Mutating a minibinder against a Polyphaga DDE superfamily endonuclease

The target was a DDE superfamily endonuclease from Polyphaga, or possibly one domain of it.

Target sequence: MNKLLKKYIVWPSHSECFTIAQQFFEASGYPDVIGAIDGCHVTCKIPYGQHDSYQDRKFNHSIPIQAACTTERIFTHISVGYPGAIHDARILQESSIGQITRDNADTLFYTRFHLVGDSAYPCKTWFMSPFRDNGRLTQQQKKHNYALSRARVVIENVFGLLKGRWRILNFVNVYSIEKAMKIITCCCILHNFCLINHDDFDAAHNFEHEHRGNYEEQVVDDNGAQKRMTICDMF

Starting binder: MSKSEVLRRFRRLMNRLLRKYDDPDDDDDDDDDDGEITEEELAIIRRYEKLYARGEITREEYREFFRELAR

Here is the predicted structure of the unmutated complex.
């Protein structure tokens, strides 16, 4: 297991979950959230063919990052993948979160807590996503979706900060995509380290959210739908 | 501290983190390096970010920095 990653990108303890959920509730009105999750892509320029004869020729590679963060913009989970078109829900399913929750979701979510994400993500007892807008949402469902969107805004802010730092990497001359993926991971670690030590980075960033592949069908588990309706009744 | 020294020390930090990421259970590590980022390294990160924010790092300096990381 990578000890460096575990040291700086740490899933919250049970007691920390209560603190994080309170902070998300205060910011959004959405209860029991311990993380907002989304994906983005980082473009890196990597020499074509890894031969010296290809001077000044570079291909843009779109490296996907999926991350969960707190209201304090701290990453609690990251997944840096190979370039390619992979849906957000599949990235989550194949991540360490997806693997652990297949065995027992209470290991990470303590029966009570959940992540939030957009409509590309599933609805499960440990993951709340918006009601699909078919033009017939009730007023309560609209309020639910609005509160959920407010809880999610922080992950877009964090990606804006991260993309700002990744722009300084636009001149990277690395020999492999694997090296680029590791550099990105180390920058996520540095991001958390700086925030934990109360470093202020310039927060004036453009939010550029890339919309990736629509799921035509959201995966909704019956117990997840029941939990979402219970939360919806609060609005 | 000069810009050249800030960039050199930041590169050293990145290389140290990359080595720890690639081989987290390295049994040959004789220096008690657990990958912890030190106070001195934090100061280098802060100086680097200020240089970036001020636009004081040239394109050639970026290329040199990442050329060393690509090794």
């Amino acid at each position: 297991m990578n000890k460096l990653l575990k040291k700086y990108i740490v899933w919250p303890s049970h007691s920390e979950c209560f603190t994080i959920a309170q902070q998300f509730f205060e910011a959004s009105g959405y209860p029991d959230v311990i993380g907002a999750i989304d994906g983005c892509h980082v473009t890196c320029k990597i020499p074509y063919g890894q031969h010296d004869s290809y001077q000044d020729r570079k291909f843009n590679h779109s490296i996907p990052i999926q991350a969960a963060c707190t209201t304090e913009r701290i990453f609690t989970h990251i997944s840096v993948g190979y370039p390619g078109a992979i849906h957000d829900a599949r990235i989550l399913q194949e991540s360490s979160i997806g693997q652990i929750t297949r065995d027992n979701a209470d290991t990470l979510f303590y029966t009570r807590f959940h992540l939030v994400g957009d409509s590309a993500y599933p609805c499960k007892t440990w993951f709340m996503s918006p009601f699909r807008d078919n033009g017939r949402l009730t007023q309560q469902q609209k309020k639910h979706n609005y509160a959920l969107s407010r809880a999610r805004v922080v992950i877009e802010n964090v990606f804006g900060l991260l993309k700002g730092r990744w722009r300084i990497l636009n001149f990277v001359n690395v020999y492999s995509i694997e090296k680029a993926m590791k550099i990105i991971t180390c920058c996520c670690i540095l991001h958390n380290f700086c925030l934990i030590n109360h470093d202020d980075f310039d927060a004036a960033h453009n939010f550029e959210h890339e919309h990736r592949g629509n799921y035509e069908e959201q995966v909704v588990d019956d117990n997840g739908a029941q939990k979402r309706m219970t939360i919806c009744d609060m609005f | 501290m000069s810009k050249s020294e800030v960039l050199r020390r930041f590169r050293r930090l990145m290389n140290r983190l990359l080595r720890k990421y690639d081989d987290p259970d390295d049994d040959d590590d004789d220096d008690d390096d657990d990958g912890e980022i030190t106070e001195e390294e934090l100061a280098i990160i802060r100086r680097y970010e200020k240089l970036y924010a001020r636009g004081e790092i040239t394109r050639e300096e970026y290329r040199e920095f990442f050329r060393e990381l690509a090794r």

All structures and outcomes described here were predicted by computation, and none was measured in an experiment.

Round 1 introduced Lys20Leu and Arg46Lys into the binder, which ranked higher and became the working design. In helix 1, Lys20 had only grazed target Asn2, whereas leucine lay against target Leu4. In helix 2, Lys46 stayed against target Asp199 but lost the arginine's salt bridge. The new hydrophobic contact may have outweighed that loss, although neither mutation was tested alone.

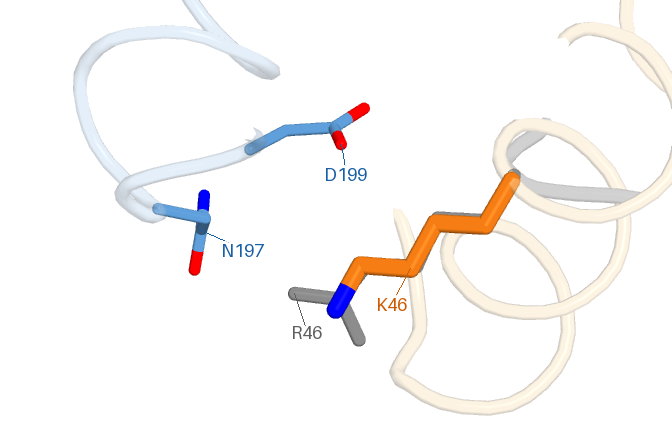
Arg46Lys beside target Asn197 and Asp199, with the old side chain in gray, the new one in orange and target residues in blue. Each close-up shows one of several predicted models, with close polar atoms joined by dashes; a bond that most other predictions lack is treated as absent in the text.

Round 2 paired Leu18Phe with Phe66Arg and ranked lower than the working design. Phe18 kept the leucine's contacts and added target Lys179. In helix 3, Phe66 had covered target Ile168, Phe171 through Val174, and Ile183, of which arginine retained only Ile168. A charged side chain probably suited this largely hydrophobic patch poorly.

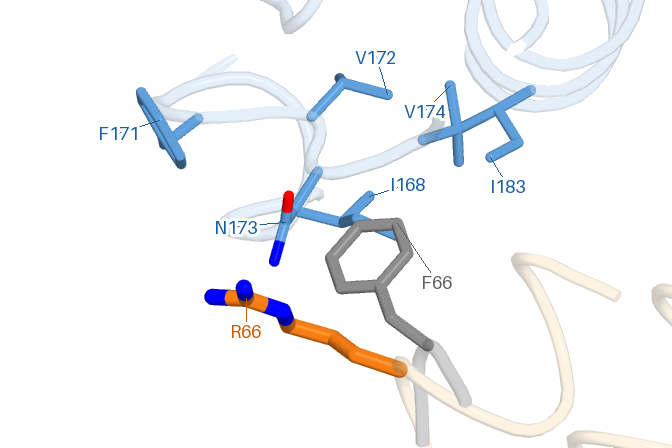
Phe66Arg with target Ile168, Phe171, Val172, Val174 and Ile183.

With Glu49Arg and Leu69Arg, round 3 ranked far lower, and the binder could not be placed reliably. Glu49 had formed a salt bridge with target Arg165, and Leu69 had rested on target Ile183. Either facing one arginine with another or putting charge into a hydrophobic contact could have been responsible.

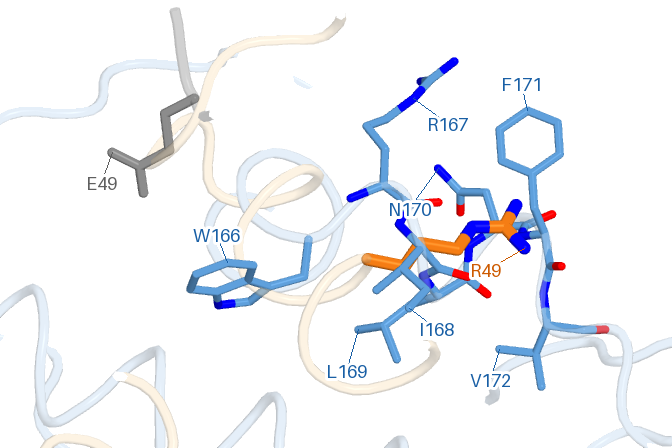
Glu49Arg, overlaid on the earlier pose, with target Trp166 through Val172.

Gly35Leu and Glu39Gln, in round 4, ranked higher and were carried forward. Leu35, in the binder's loop, kept the glycine's backbone hydrogen bond to target Tyr8 and added packing against target Lys3, Leu4 and Lys7. Position 39 went from no stable contact to brushing target Asn197. Leucine can cover the nonpolar stems of lysines, so it seemed the likelier contributor.

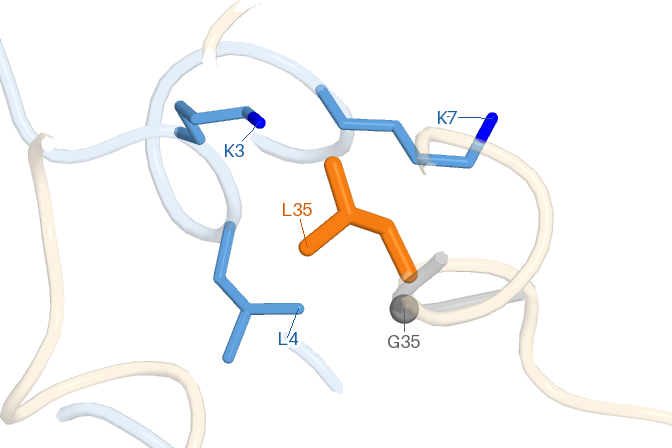
Gly35Leu with target Lys3, Leu4 and Lys7.

Round 5 tried Leu17Met and Leu42Gln, which ranked far lower and gave no dependable binding geometry. Leu17 had sat among target Leu4, Cys186 and Leu190, and Leu42 against target Phe193 and Asn197. A more flexible side chain in helix 1 and a polar one in helix 2 may each have disturbed the packing.

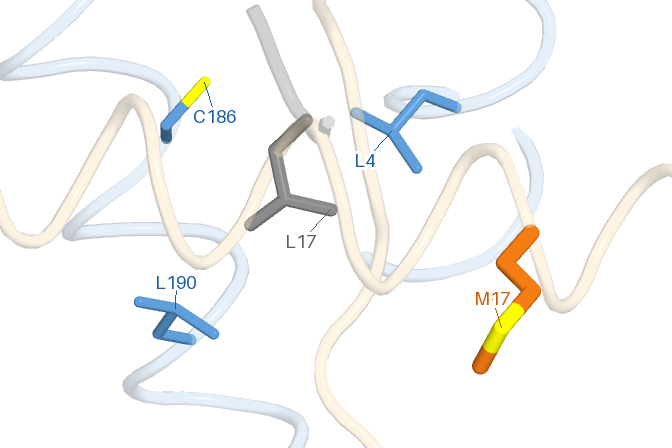
Leu17Met, overlaid on the earlier pose, with target Leu4, Cys186 and Leu190.

In round 6, Leu17Lys with Leu35Val ranked far lower, leaving the binder's placement uncertain. Lysine would have brought a charge between target Leu4 and Leu190, a more plausible cause than shortening the loop side chain beside target Lys3 and Lys7.

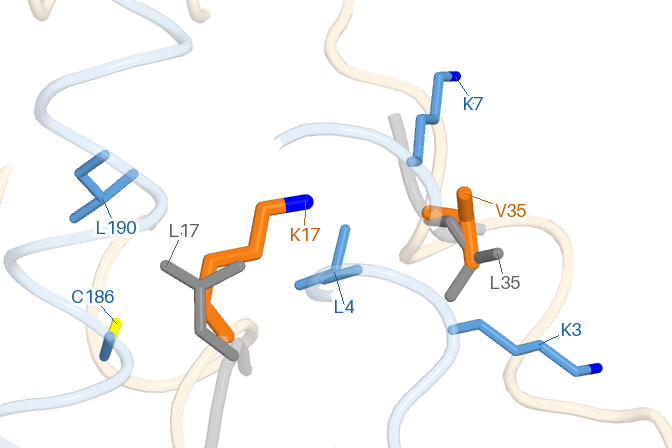
Leu35Val and Leu17Lys with target Lys3, Leu4, Lys7, Cys186 and Leu190.

Round 7 combined Leu17Met with Arg71Tyr and ranked far lower. Methionine kept the leucine's partners and reached target Ile189, while position 71 skimmed target Lys179 as before. In helix 2, however, Leu42 lost target Asn197 and Ile45 lost target Cys194. Methionine may have shifted how the binder sat, though the contacts hardly explained so large a drop.

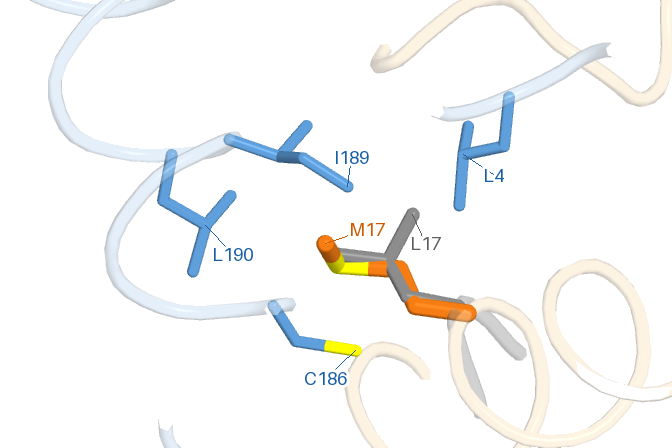
Leu17Met with target Leu4, Cys186, Ile189 and Leu190.

Leu35Val and Ala70His ranked about level with the working design in round 8 and were not kept. Valine still met target Lys3, Leu4 and Lys7, but the backbone hydrogen bond to target Tyr8 disappeared. His70 gained a backbone hydrogen bond to target Lys179, which alanine had only brushed. The apparent tolerance of valine pointed to Leu17Lys as the problem in round 6.

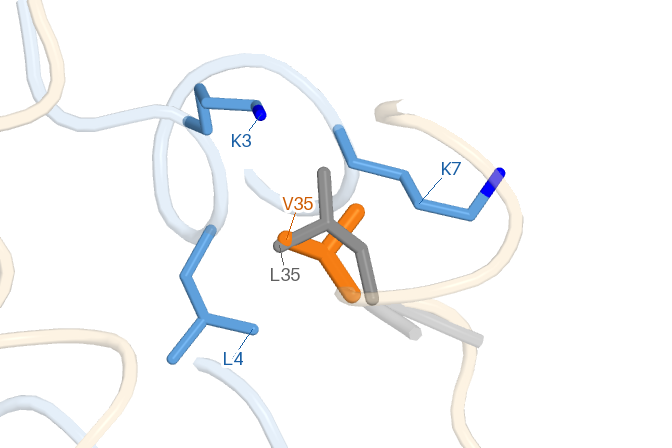
Leu35Val with target Lys3, Leu4 and Lys7.

Round 9, with Leu35Phe and Ile45Val, ranked lower. Phe35 held the backbone bond to target Tyr8 but lost target Lys7. Ile45 had reached target Trp166, Phe193 and Cys194, whereas valine reached only the tryptophan. An ill-fitting ring in the loop, a gap under helix 2, or both could account for the result.

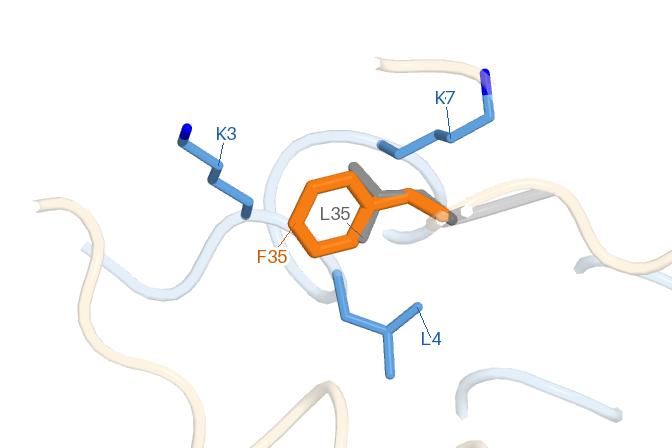
Leu35Phe with target Lys3, Leu4 and Lys7.

The round 10 mutations, Leu17Glu and Tyr21Phe, ranked far lower and yielded no trustworthy complex. Tyr21, which had lain against target Asn2, Lys182 and Thr185, lost only its hydroxyl. Burying a carboxylate where Leu17 had met target Leu4 and Leu190 was probably the greater cost.

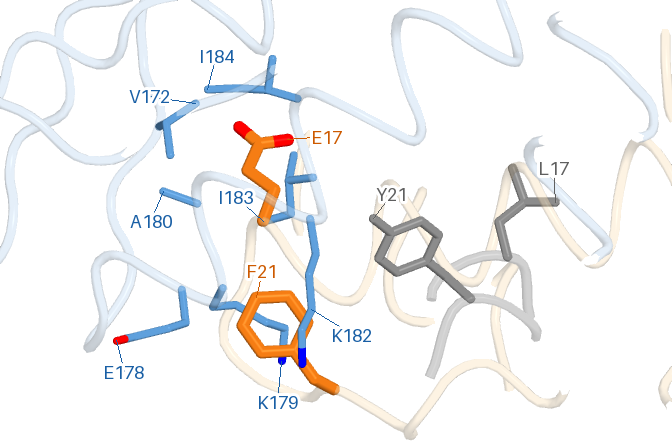
Leu17Glu and Tyr21Phe, overlaid on the earlier pose, with target Val172, Lys179, Lys182 and Ile183.

Round 11 introduced Leu18Gln and Asp27Phe, and the variant ranked far lower, with no reliable position on the target. Leu18 had nestled against target Lys182, Ile183 and Cys186, while Asp27 in the loop had scarcely met target Lys3. A polar amide in the leucine's place was a likely cause, though an altered loop could not be excluded.

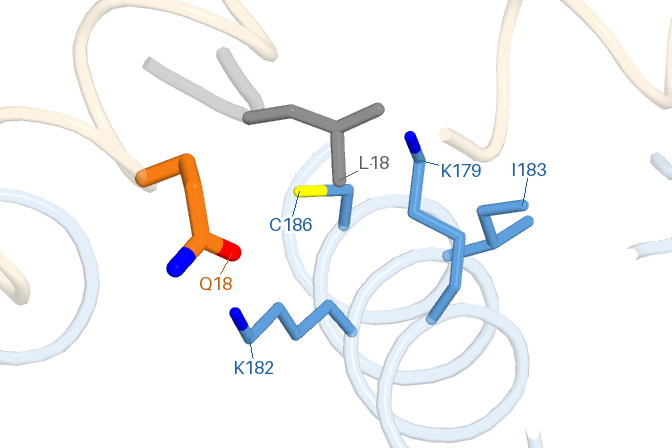
Leu18Gln, overlaid on the earlier pose, with target Lys179, Lys182, Ile183 and Cys186.

Leu20Ile and Leu35Gln ranked lower in round 12. Position 20 gave up its light contact with target Asn2 and Leu4. Gln35 retained target Lys3 but lost target Leu4 and Lys7, along with the backbone bond to target Tyr8. Together with the glycine, valine and phenylalanine variants, this suggested that position 35 favored a medium-sized aliphatic side chain.

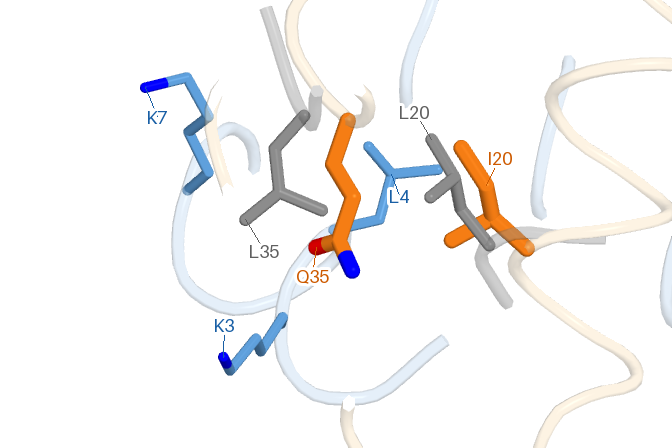
Leu35Gln and Leu20Ile with target Lys3, Leu4 and Lys7.

In round 13, Ile45Leu and Phe65Glu left the ranking about unchanged and were set aside. Leu45 kept target Cys194 and exchanged target Trp166 and Phe193 for Leu190, while Glu65 lost the ring's contact with target Ile168. Gains elsewhere, including a hydrogen bond from binder Tyr48 to the backbone of target Gly164, may have compensated.

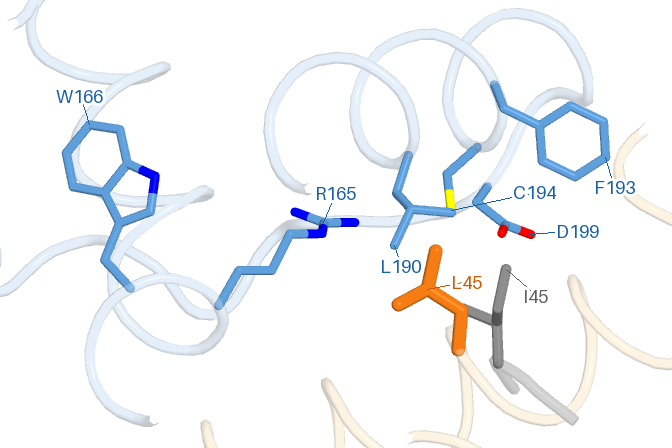
Ile45Leu with target Trp166, Leu190, Phe193 and Cys194.

Round 14 tested Leu18Met with Glu40Phe and ranked about the same, so the working design stood. Methionine stayed on target Lys182 and Ile183 and traded target Cys186 for Lys179. Position 40 made no lasting target contact in either form. Position 18 apparently accepted another nonpolar chain of similar size.

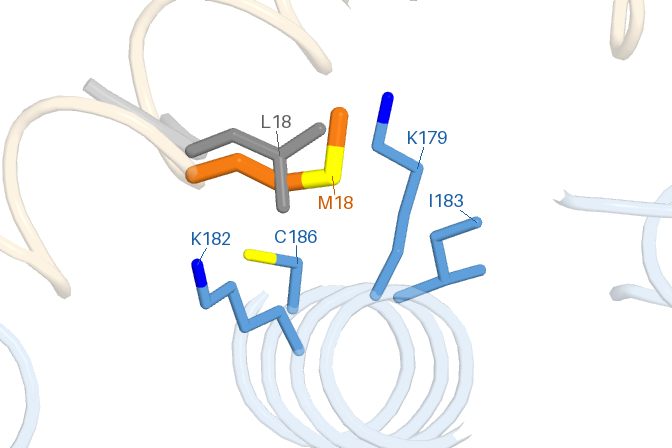
Leu18Met with target Lys179, Lys182, Ile183 and Cys186.

With Tyr21Leu and Arg71Ala, round 15 ranked higher and supplied the new working design. Leu21 preserved the backbone hydrogen bond to target Asn2 and the contacts with target Lys182 and Thr185, but its packing moved from target Asn2 to Leu4 and Cys186. Position 71 remained marginal beside target Lys179. Binder Phe10 gained target Leu190 and binder Leu20 gained a backbone bond to target Asn2, although binder Tyr62 lost target Ile168 and Phe171. A better fit of helix 1 was a reasonable explanation, but the mutations were not separated.

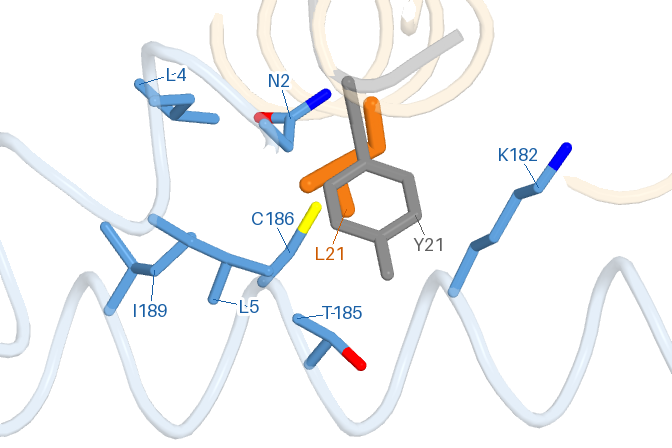
Tyr21Leu with target Asn2, Leu4, Lys182, Thr185 and Cys186.

Asp25Glu and Arg63Asp, in round 16, ranked on a par with the working design and were not adopted. Unlike the shorter aspartate, Glu25 reached target Met1 and hydrogen bonded to its backbone. Position 63 had no consistent partner before or after. Any benefit may have been offset as binder Phe65 lost target Ile168 and binder Phe66 lost target Phe171 and Asn173.

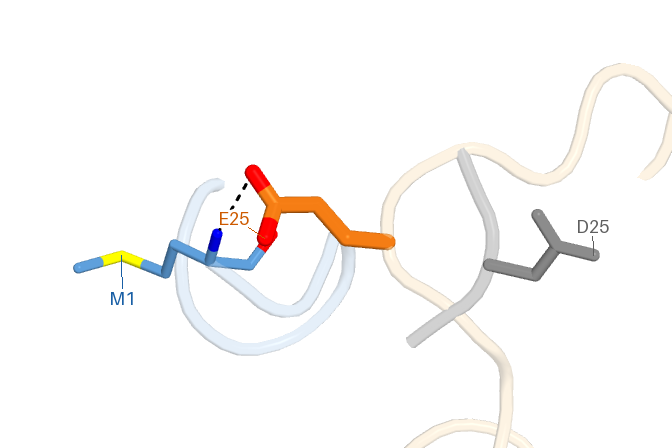
Asp25Glu with target Met1, the old binder overlaid on the new pose.

Round 17 paired Asp22Tyr with Phe66Leu and ranked far lower, without a credible docked arrangement. The mutations removed both the salt bridge from Asp22 to target Lys182 and the ring that had spanned target Ile168 and Phe171 through Val174. Either loss might have been enough.

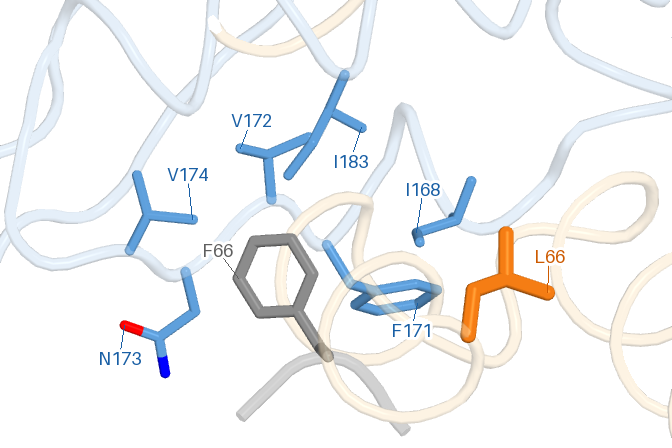
Phe66Leu, overlaid on the earlier pose, with target Ile168, Phe171, Val172 and Val174.

In round 18, Glu36Leu and Arg59Glu ranked about the same and were not retained. Leu36 gave up the glutamate's salt bridge to target Lys7 for glancing contact with target Lys7 and Tyr8, while Glu59 settled against target Phe171, which arginine had only grazed. The salt bridge seemed either dispensable or compensated.

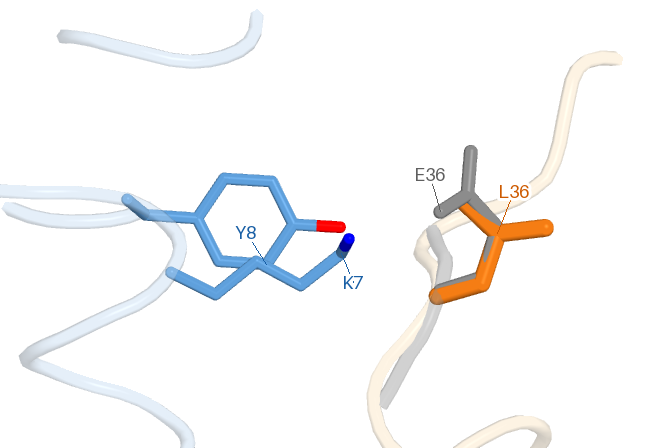
Glu36Leu with target Lys7 and Tyr8.

The best design was the one from round 15, carrying Lys20Leu, Tyr21Leu, Gly35Leu, Glu39Gln, Arg46Lys and Arg71Ala. It ranked far higher than the starting binder, and its interface was predicted with confidence.

Final binder: MSKSEVLRRFRRLMNRLLRLLDDPDDDDDDDDDDLEITQEELAIIKRYEKLYARGEITREEYREFFRELAA

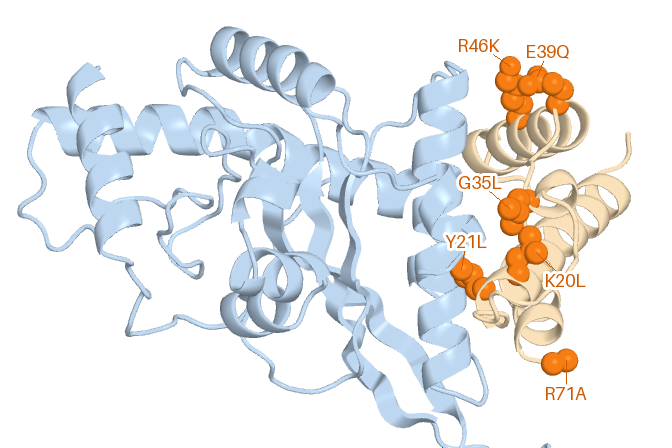
The final complex, with the target in pale blue, the binder in pale orange and side chains that differ from the start as orange spheres.

The predictions favored aliphatic packing around target Leu4 and along the target helix running through Lys182, Cys186 and Leu190. Every improvement included a new leucine touching target Leu4, at binder position 20, 21 or 35, though always alongside a second mutation. Binder Leu17 looked least replaceable, since every variant there ranked far lower, even with methionine. Binder position 18 accepted leucine or methionine, and position 35 leucine or valine.

Elsewhere, the favored binder placed Ile37, Leu42 and Ile45 against target Phe193, the aromatic Phe66 across the patch around target Ile168 and Phe171, and Leu69 on target Ile183. It also kept backbone hydrogen bonds to target Asn2 and Tyr8, and acidic residues at positions 22 and 49 opposite target Lys182 and Arg165, respectively.

As far as paired mutations could show, the predictions disfavored charged or polar side chains at binder positions 17, 18, 35, 42, 66 and 69, phenylalanine at 18 or 35, smaller side chains at 45 or 66, and loss of the acid at 22 or 49.